# Reading a nanobody interface with a Lactobacillus YxeA family protein

An asparagine just past a helix, near the C-terminal end of the target, sits in the middle of this binding site, with isoleucines and acidic residues close by. The target is a YxeA family protein from Lactobacillus, possibly a single domain of it, and the binder is a 113-residue nanobody.

Target sequence: MFEKFLVPVYVFFLIITNQIPLDHNSWIDRVDPAIPEVISYAQVPKNTQNYLNVQAYNPDTGKKLPYKIERVGGFDPSRQYIKIDHKGQYVRKINYISQTTYLKAINQIDD

Starting nanobody: DVQLVESGGGLVQPGGSLRLSCAASESISSGYSMAWYRQGPGEQRELVAVIKSDGEPHYADSVKGRFTISRDNAKNMVYLLMSNLRPEDTAVYYCNRGKGGPWGQGTQVTVSS

Folding the sequences together gives this model.
Amino acid sequence: MFEKFLVPVYVFFLIITNQIPLDHNSWIDRVDPAIPEVISYAQVPKNTQNYLNVQAYNPDTGKKLPYKIERVGGFDPSRQYIKIDHKGQYVRKINYISQTTYLKAINQIDD
Amino acid sequence: DVQLVESGGGLVQPGGSLRLSCAASESISSGYSMAWYRQGPGEQRELVAVIKSDGEPHYADSVKGRFTISRDNAKNMVYLLMSNLRPEDTAVYYCNRGKGGPWGQGTQVTVSS
Repeated sequence: MFEKFLVPVYVFFLIITNQIPLDHNSWIDRVDPAIPEVISYAQVPKNTQNYLNVQAYNPDTGKKLPYKIERVGGFDPSRQYIKIDHKGQYVRKINYISQTTYLKAINQIDD
Repeated sequence: DVQLVESGGGLVQPGGSLRLSCAASESISSGYSMAWYRQGPGEQRELVAVIKSDGEPHYADSVKGRFTISRDNAKNMVYLLMSNLRPEDTAVYYCNRGKGGPWGQGTQVTVSS
């Protein structure tokens, strides 16, 4: 009885302490309290609503995120600039933004 | 206490090329994104191109593939190479750093046949 509980807890501890490498995916990121919810901006292709391997930027600093977001769902294939509310790979929602808003966000002091 | 001086504008025929230069004070050579803006007659000033401190360029859709932004941090210089110019590119061109600052006088680019 205790063995069934201790093994899952032990594995969870190893993941948190970075002893077991864990690929980021949307399901794990959704529930992981160590992954912050953030806002990011990105440019995406036209003529699709399925955005793959999205390079996003922190709109407050203009810095590139250290990872690409593997899959982002859109709803307007004519637009090319998005604001992403996400926890790592877990995308909560997007909004479309203007090109001007996007370019201004990346044009910042980046130490 | 940044000062920015734009130069290299002029009159050019459609399809022509110009290279704009922006001389900046030492205080903006590292850690700053730099940008070119333009303002046409009766229009708002708009971002045209951004270059990050690491050299990564970003462009407005209207100029992508025709304009090239670059920087020389050792000389505190930012450049905009404009190719295949069109009448709608006619504007006063300004450079500025990330999060803005005082605007210079700009440099006039006129594309006319």

Numbering runs sequentially along each chain and follows no antibody scheme. All structures and binding outcomes here are computed, and none has been tested by experiment.

In the starting model, the nanobody's CDR1 lies along target residues N107 to D110. CDR2 reaches the target's Y57, G62, K64, I106, N107 and D110, while the framework meets Y81, Q99, L103, K104 and N107. Each mutant is made from the baseline, the best design so far, and compared with it. Every swap is in the nanobody.

## 1. Position 97

Would R to E at position 97 be a gain or a loss for predicted binding?

Result: Neither one, and the baseline stays. R97 in CDR3 only grazes the target's N107, and E97 makes no lasting contact. Elsewhere, the binder's K52 settles against target I106. Since even a charge reversal has little effect, this side chain probably contributes little to the interface.

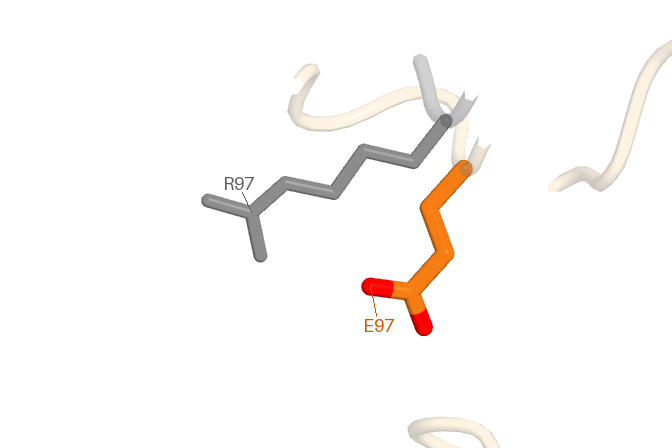
R to E at position 97, with the old side chain gray and the new one orange; target residues, blue in these close-ups, are too distant to appear here. These views use one predicted model apiece and draw its polar contacts as dashes; only those that persist from model to model count as bonds in the text.

## 2. Position 33

Does S to G at position 33 improve predicted binding?

Result: No, it makes predicted binding worse. S33 in CDR1 rests against the target's N107 and hydrogen-bonds to the backbone of target Q108. Glycine keeps neither contact. Losing the small hydroxyl side chain is the likely cost, and the extra flexibility of glycine may add to it. Serine stays.

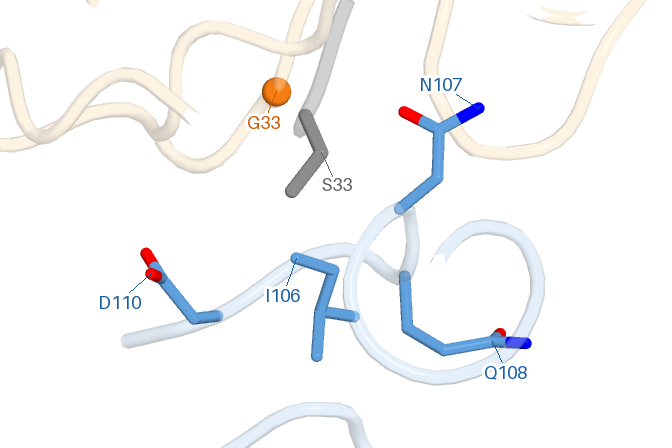
S to G at position 33, beside target I106, N107, Q108 and D110.

## 3. Position 58

Can you say whether H to R at position 58 raises predicted binding?

Result: It doesn't; it lowers it sharply. H58 in CDR2 lies against the target's Y57 and I106, whereas the arginine mutant has no reliable modelled placement on the target. A long, charged side chain seems a poor substitute for a compact ring on this largely hydrophobic patch. The swap is dropped.

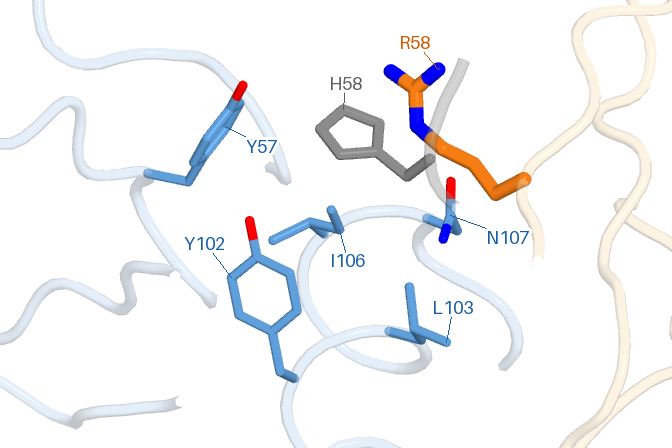
H to R at position 58, with target Y57, Y102, L103 and I106.

## 4. Positions 33 and 59

Do S to Y at position 33 and Y to F at position 59 together compromise predicted binding?

Result: Yes, predicted binding is badly compromised, and both swaps are discarded. In the baseline, S33 fits against the target's N107 and the Q108 backbone, while Y59 in CDR2 only brushes target L103. The mutant's position on the target is too uncertain to read contacts from. A bulky ring could crowd the serine's space, but this pair does not separate the two effects.

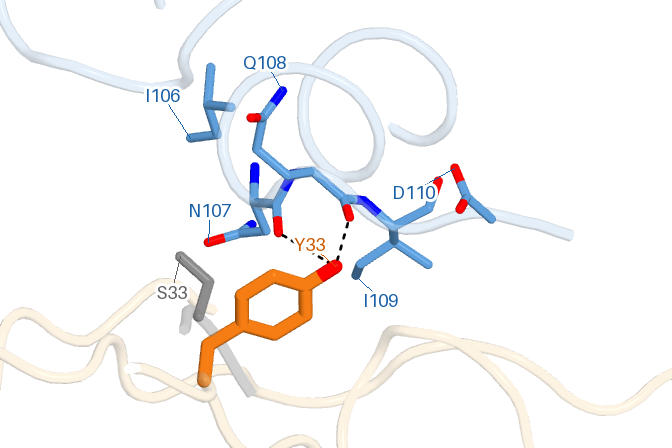
S to Y at position 33, near target residues I106 to D110.

## 5. Positions 59 and 98

Is predicted binding lost with Y to F at position 59 plus G to L at position 98?

Result: Yes, it declines steeply, so the baseline holds. Y59 has just its faint contact with target L103, and G98 in CDR3 skims the target's N107, Q108 and I109. No dependable bound arrangement emerges for the mutant. Leucine may be too large for the gap beside the glycine, although the accompanying swap leaves the cause open.

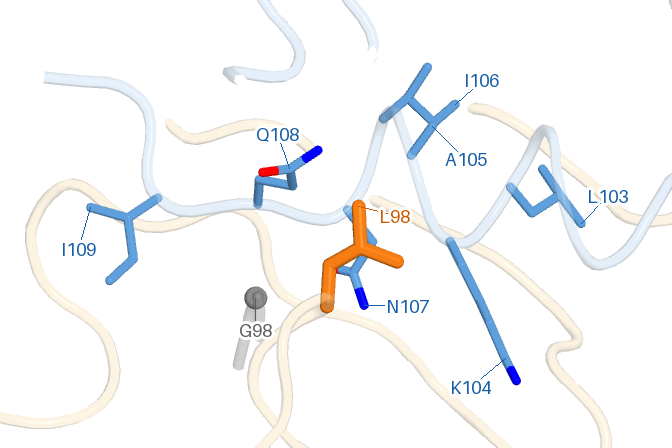
G to L at position 98, laid onto the baseline's pose, near target N107, Q108 and I109.

## 6. Position 56

Would E to R at position 56 be a gain or a loss in modelled binding?

Result: A large predicted loss. E56 in CDR2 hydrogen-bonds to the target's Y57 and forms a salt bridge with its K64. With arginine, the nanobody finds no convincing place to sit. The swap puts a positive charge where an acid faced a lysine, which plausibly turns attraction into repulsion. Glutamate stays.

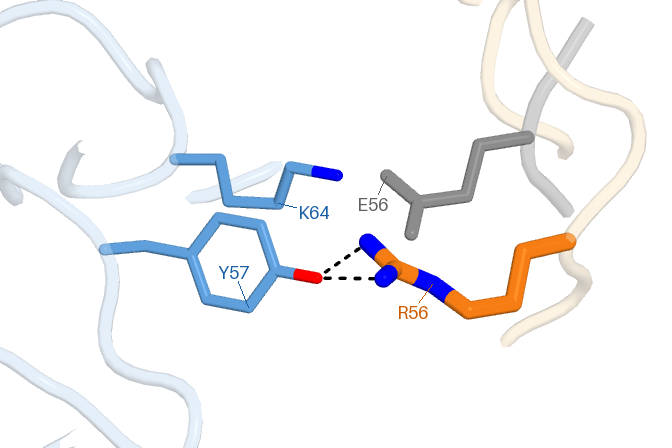
E to R at position 56, with target Y57 and K64.

## 7. Positions 50 and 52

Does combining V to N at position 50 with K to R at position 52 improve predicted binding?

Result: No, it makes predicted binding much worse, and neither swap is kept. Both residues are in CDR2. V50 leans on the target's N107, while K52 hydrogen-bonds to the backbones of target G62 and I106 and forms a salt bridge with D110. The mutant cannot be placed with confidence. Arginine preserves the charge, but its broad, flat tip may not fit where lysine's compact amino group does. Making the valine polar could also be responsible.

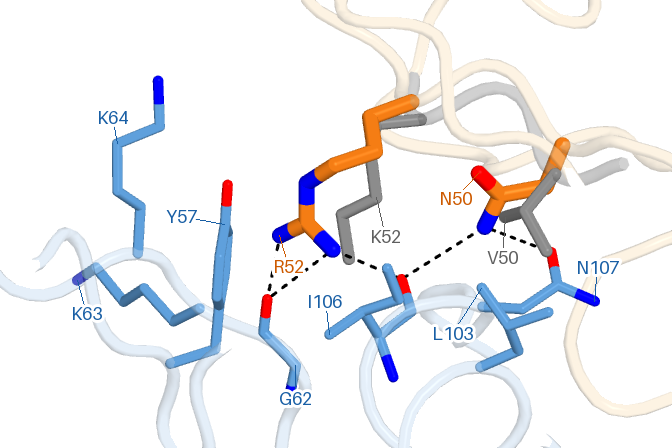
V to N at position 50 and K to R at position 52, with target residues including G62, I106 and N107.

## 8. Positions 52 and 99

Can you say whether K to L at position 52, along with K to F at position 99, raises expected binding?

Result: It doesn't; the prediction falls a long way, and both lysines stay. The binder's K52 links the target's G62, I106 and D110, whereas its K99 in CDR3 only brushes target N107 to I109. The mutant yields no trustworthy complex. Leucine can supply neither side-chain hydrogen bonds nor a salt bridge, which makes it the likelier cause, but the phenylalanine cannot be cleared.

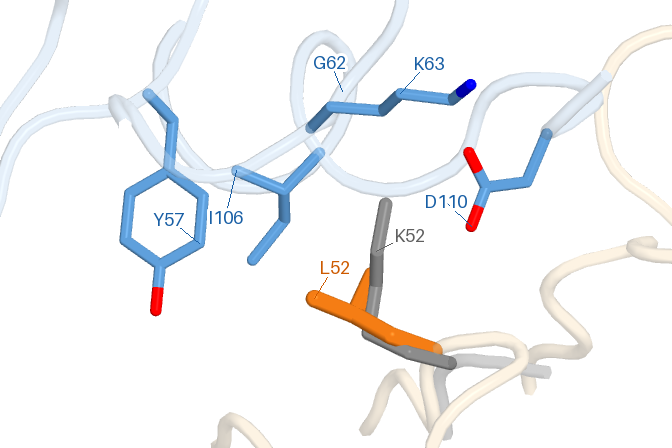
K to L at position 52, with target Y57, G62, I106 and D110.

## 9. Position 32

Does Y to F at position 32 compromise predicted binding?

Result: No, predicted binding is intact, at about the same level. This CDR1 residue rests against the target's I109 as either tyrosine or phenylalanine, and the binder's K52 also gains close contact with target D110. The tyrosine hydroxyl appears dispensable. With no clear improvement, the baseline is unchanged.

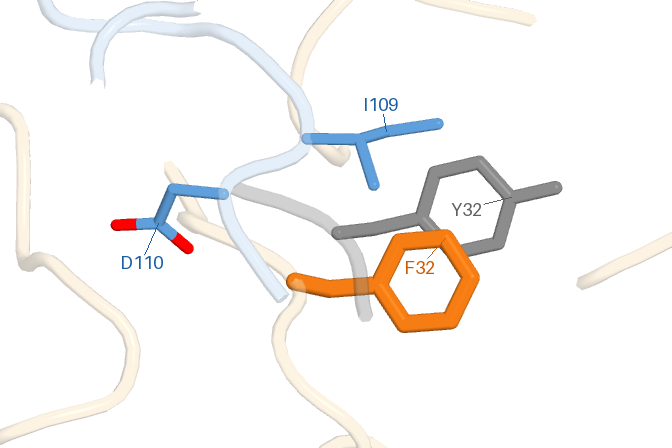
Y to F at position 32, beside target I109 and D110.

## 10. Positions 35 and 97

Is predicted binding lost with A to Y at position 35 and R to Y at position 97?

Result: Yes, it declines severely, and the pair is set aside. A35 in CDR1 and R97 in CDR3 each make only glancing contact with the target's N107. The mutant has no well-defined docking position. Those weak contacts do not explain the loss, though the added rings might crowd N107 or disturb the nanobody's own packing.

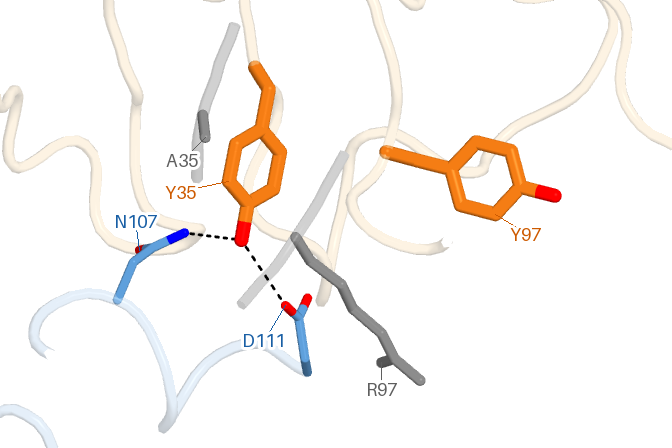
A to Y at position 35 and R to Y at position 97, with target N107 and D111.

## 11. Positions 34 and 52

Would M to S at position 34 together with K to Y at position 52 be a gain or a loss for predicted binding?

Result: A large predicted loss, so the baseline stands. M34 in CDR1 hardly meets the target's N107, while K52 bonds to target G62, I106 and D110. Again the bound arrangement becomes uncertain. Tyrosine removes the charge that pairs with D110, and serine may weaken the nanobody's core, where this methionine usually points. Either could contribute.

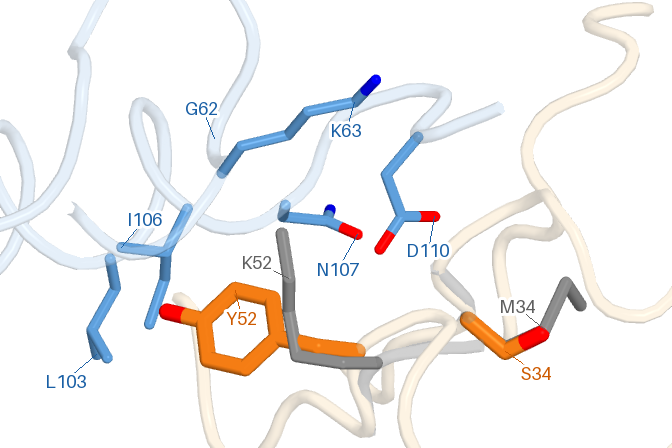
M to S at position 34 and K to Y at position 52, laid onto the baseline's pose, near target G62, I106, N107 and D110.

## 12. Position 58

Does H to F at position 58 improve predicted binding?

Result: Yes, the prediction improves, and this mutant becomes the baseline. Phenylalanine keeps histidine's contacts with the target's Y57 and I106 and also reaches target Y102. A slightly larger, nonpolar ring probably covers this patch of aromatic and aliphatic side chains more fully. That reading also fits the poor showing of arginine here.

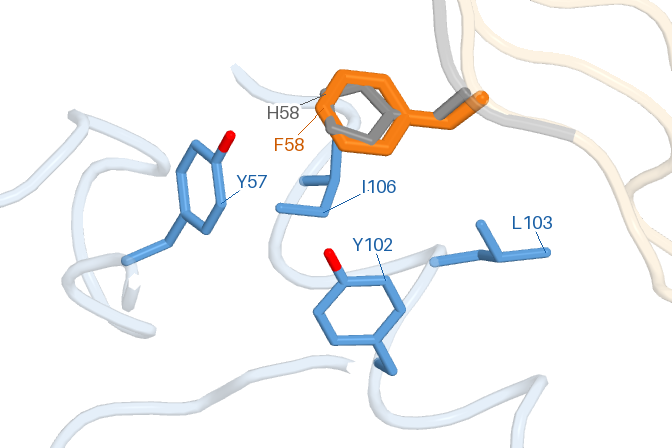
H to F at position 58, with target Y57, Y102, L103 and I106.

## 13. Position 30

Can you say whether S to Y at position 30 raises predicted binding?

Result: It doesn't; predicted binding is roughly flat. S30 in CDR1 just skims the target's D111, and tyrosine forms no persistent contact. The position seems to lie at the rim of the site, where extra bulk is tolerated but finds no partner. Serine is retained.

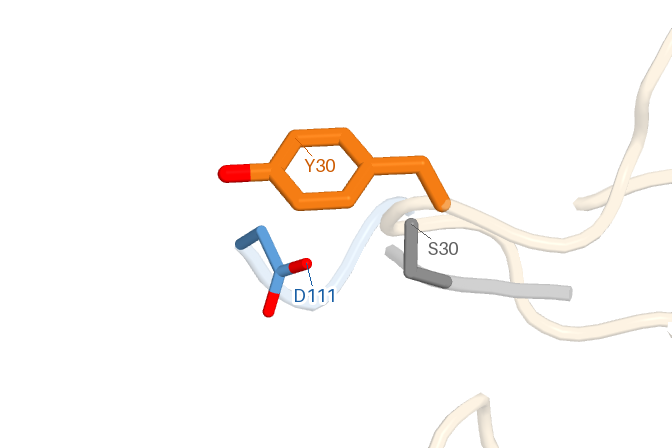
S to Y at position 30, near target D111.

## 14. Position 31

Does G to S at position 31 compromise modelled binding?

Result: No, predicted binding is intact and about level. In the current baseline, G31 in CDR1 lightly touches the target's I109, D110 and D111. S31 makes a backbone-to-backbone hydrogen bond with target D110. Glycine makes that same bond in the starting model, so it evidently does not require serine. The swap is not carried forward.

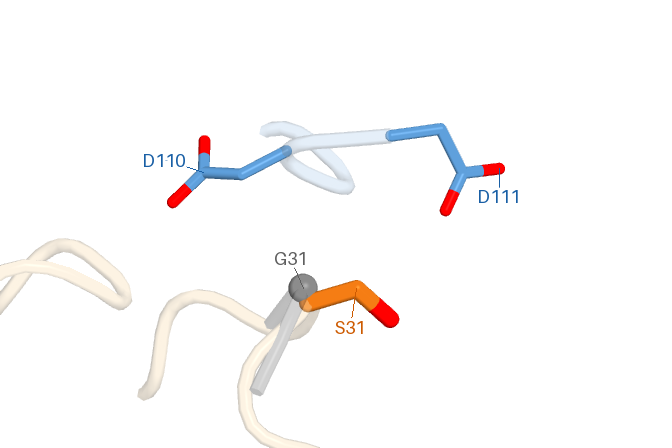
G to S at position 31, beside target D110 and D111.

## 15. Position 59

Is predicted binding lost with Y to F at position 59 on its own?

Result: No, it's preserved, with too little change to replace the baseline. Y59 grazes the target's Q99 and L103, and F59 grazes only L103. This suggests that tyrosine at 33 and leucine at 98 drive the losses in mutants 4 and 5, with the caveat that those mutants have histidine at position 58.

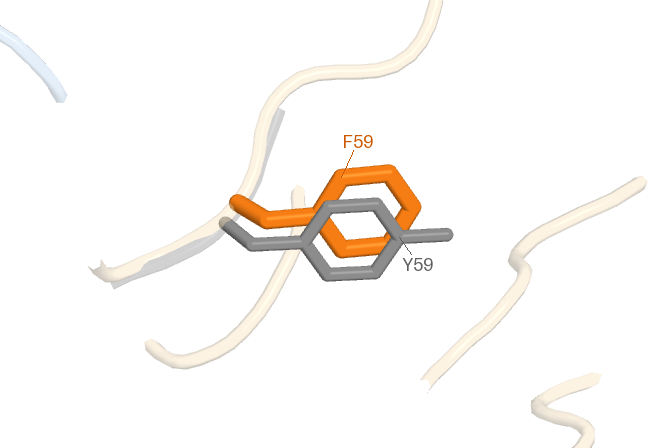
Y to F at position 59, with no target residue near enough to be drawn.

## 16. Position 58

Would F to E at position 58 be a gain or a loss for predicted binding?

Result: A heavy predicted loss. F58 nestles against the target's Y57, Y102 and I106, but the glutamate mutant settles into no credible complex. Both a positive and a negative side chain fare badly here, while histidine serves and phenylalanine does better. The patch appears to favor an uncharged ring, and phenylalanine stays.

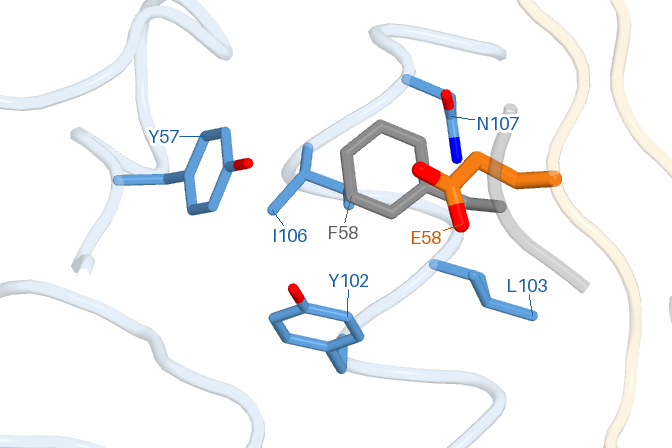
F to E at position 58, with target Y57, Y102, L103 and I106.

## 17. Position 59

Does Y to L at position 59 improve predicted binding?

Result: No, it's roughly neutral in the prediction, and tyrosine stays. Leucine keeps a faint contact with the target's Q99 but not with L103, and the binder's framework L47 loses its contact with target N107. Tyrosine, phenylalanine and leucine perform alike, so this peripheral position seems not to need a ring.

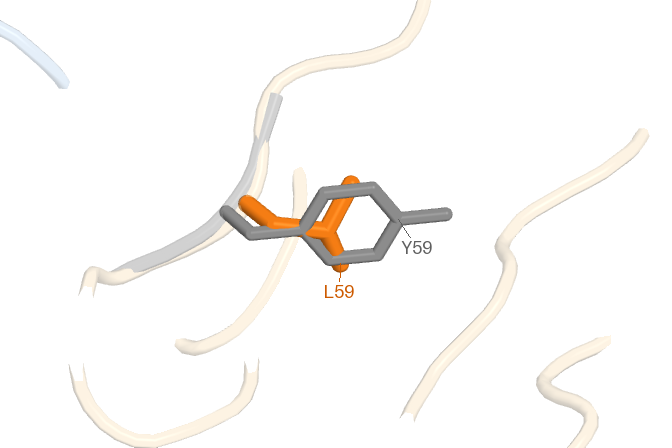
Y to L at position 59, with no target residue close enough to show.

## 18. Positions 32 and 98

Can you say whether Y to S at position 32, combined with G to A at position 98, raises predicted binding?

Result: It does, and this mutant becomes the baseline. S32 gives up tyrosine's close contact with the target's I109 and only brushes I109 and D110. Meanwhile, A98 sits snugly against target N107, Q108 and I109, which glycine merely skims. A methyl group may fill a gap too small for leucine, and the smaller residue at 32 may let CDR3 approach. Neither swap is tested alone, so the credit belongs to the pair.

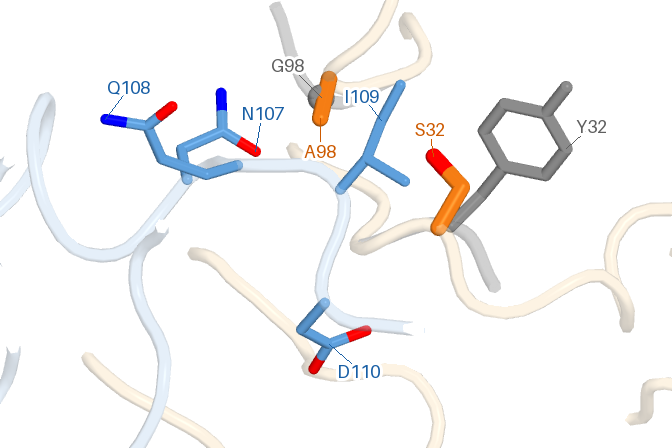
Y to S at position 32 and G to A at position 98, with target N107, Q108, I109 and D110.

## What this target asks of a binder

The best design is mutant 18, which carries Y to S at position 32, H to F at position 58 and G to A at position 98. Its predicted binding is far better than the starting nanobody's, although confidence in the modelled interface is only moderate.

Final nanobody: DVQLVESGGGLVQPGGSLRLSCAASESISSGSSMAWYRQGPGEQRELVAVIKSDGEPFYADSVKGRFTISRDNAKNMVYLLMSNLRPEDTAVYYCNRAKGGPWGQGTQVTVSS

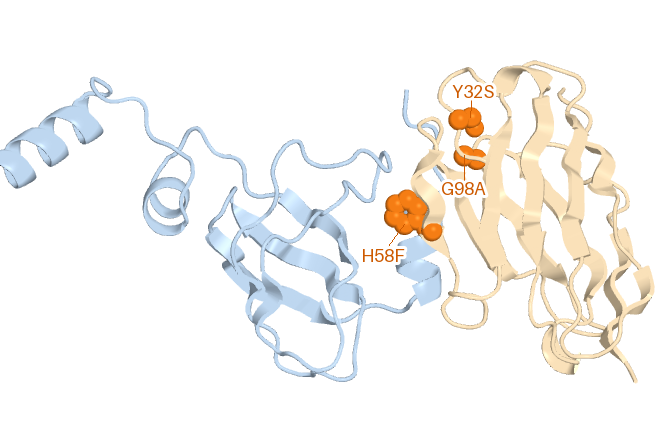
The final complex, with the target pale blue, the binder pale orange and the side chains that differ from the start shown as orange spheres.

The predictions favor a nonpolar aromatic ring at binder position 58, against the target's Y57, Y102 and I106. Nearby, they favor an acid at 56 to meet target K64 and Y57, and a lysine at 52 to join target D110 with the G62 and I106 backbones. The case for lysine is less direct, since every swap there comes with a second change.

Along target N107 to I109, the models prefer small side chains: serine at binder position 33 for hydrogen bonding, and alanine at 98 in combination with serine at 32. The final model also has the binder's Y37 and V50 against target N107, S53 and the G31 backbone bonded to D110, L47 against L103, K99 against I109, and D61 bonded to Y81 and Q99. None of these contacts has its importance established by a single swap.

Binder positions 30, 31, 59 and 97 accept the single swaps tried with little predicted effect. The predictions argue against a charged side chain at 58, a positive charge at 56 and glycine at 33. More tentatively, they argue against replacing the lysine at 52 or adding bulk at 33, 35 or 98, close to the target's N107.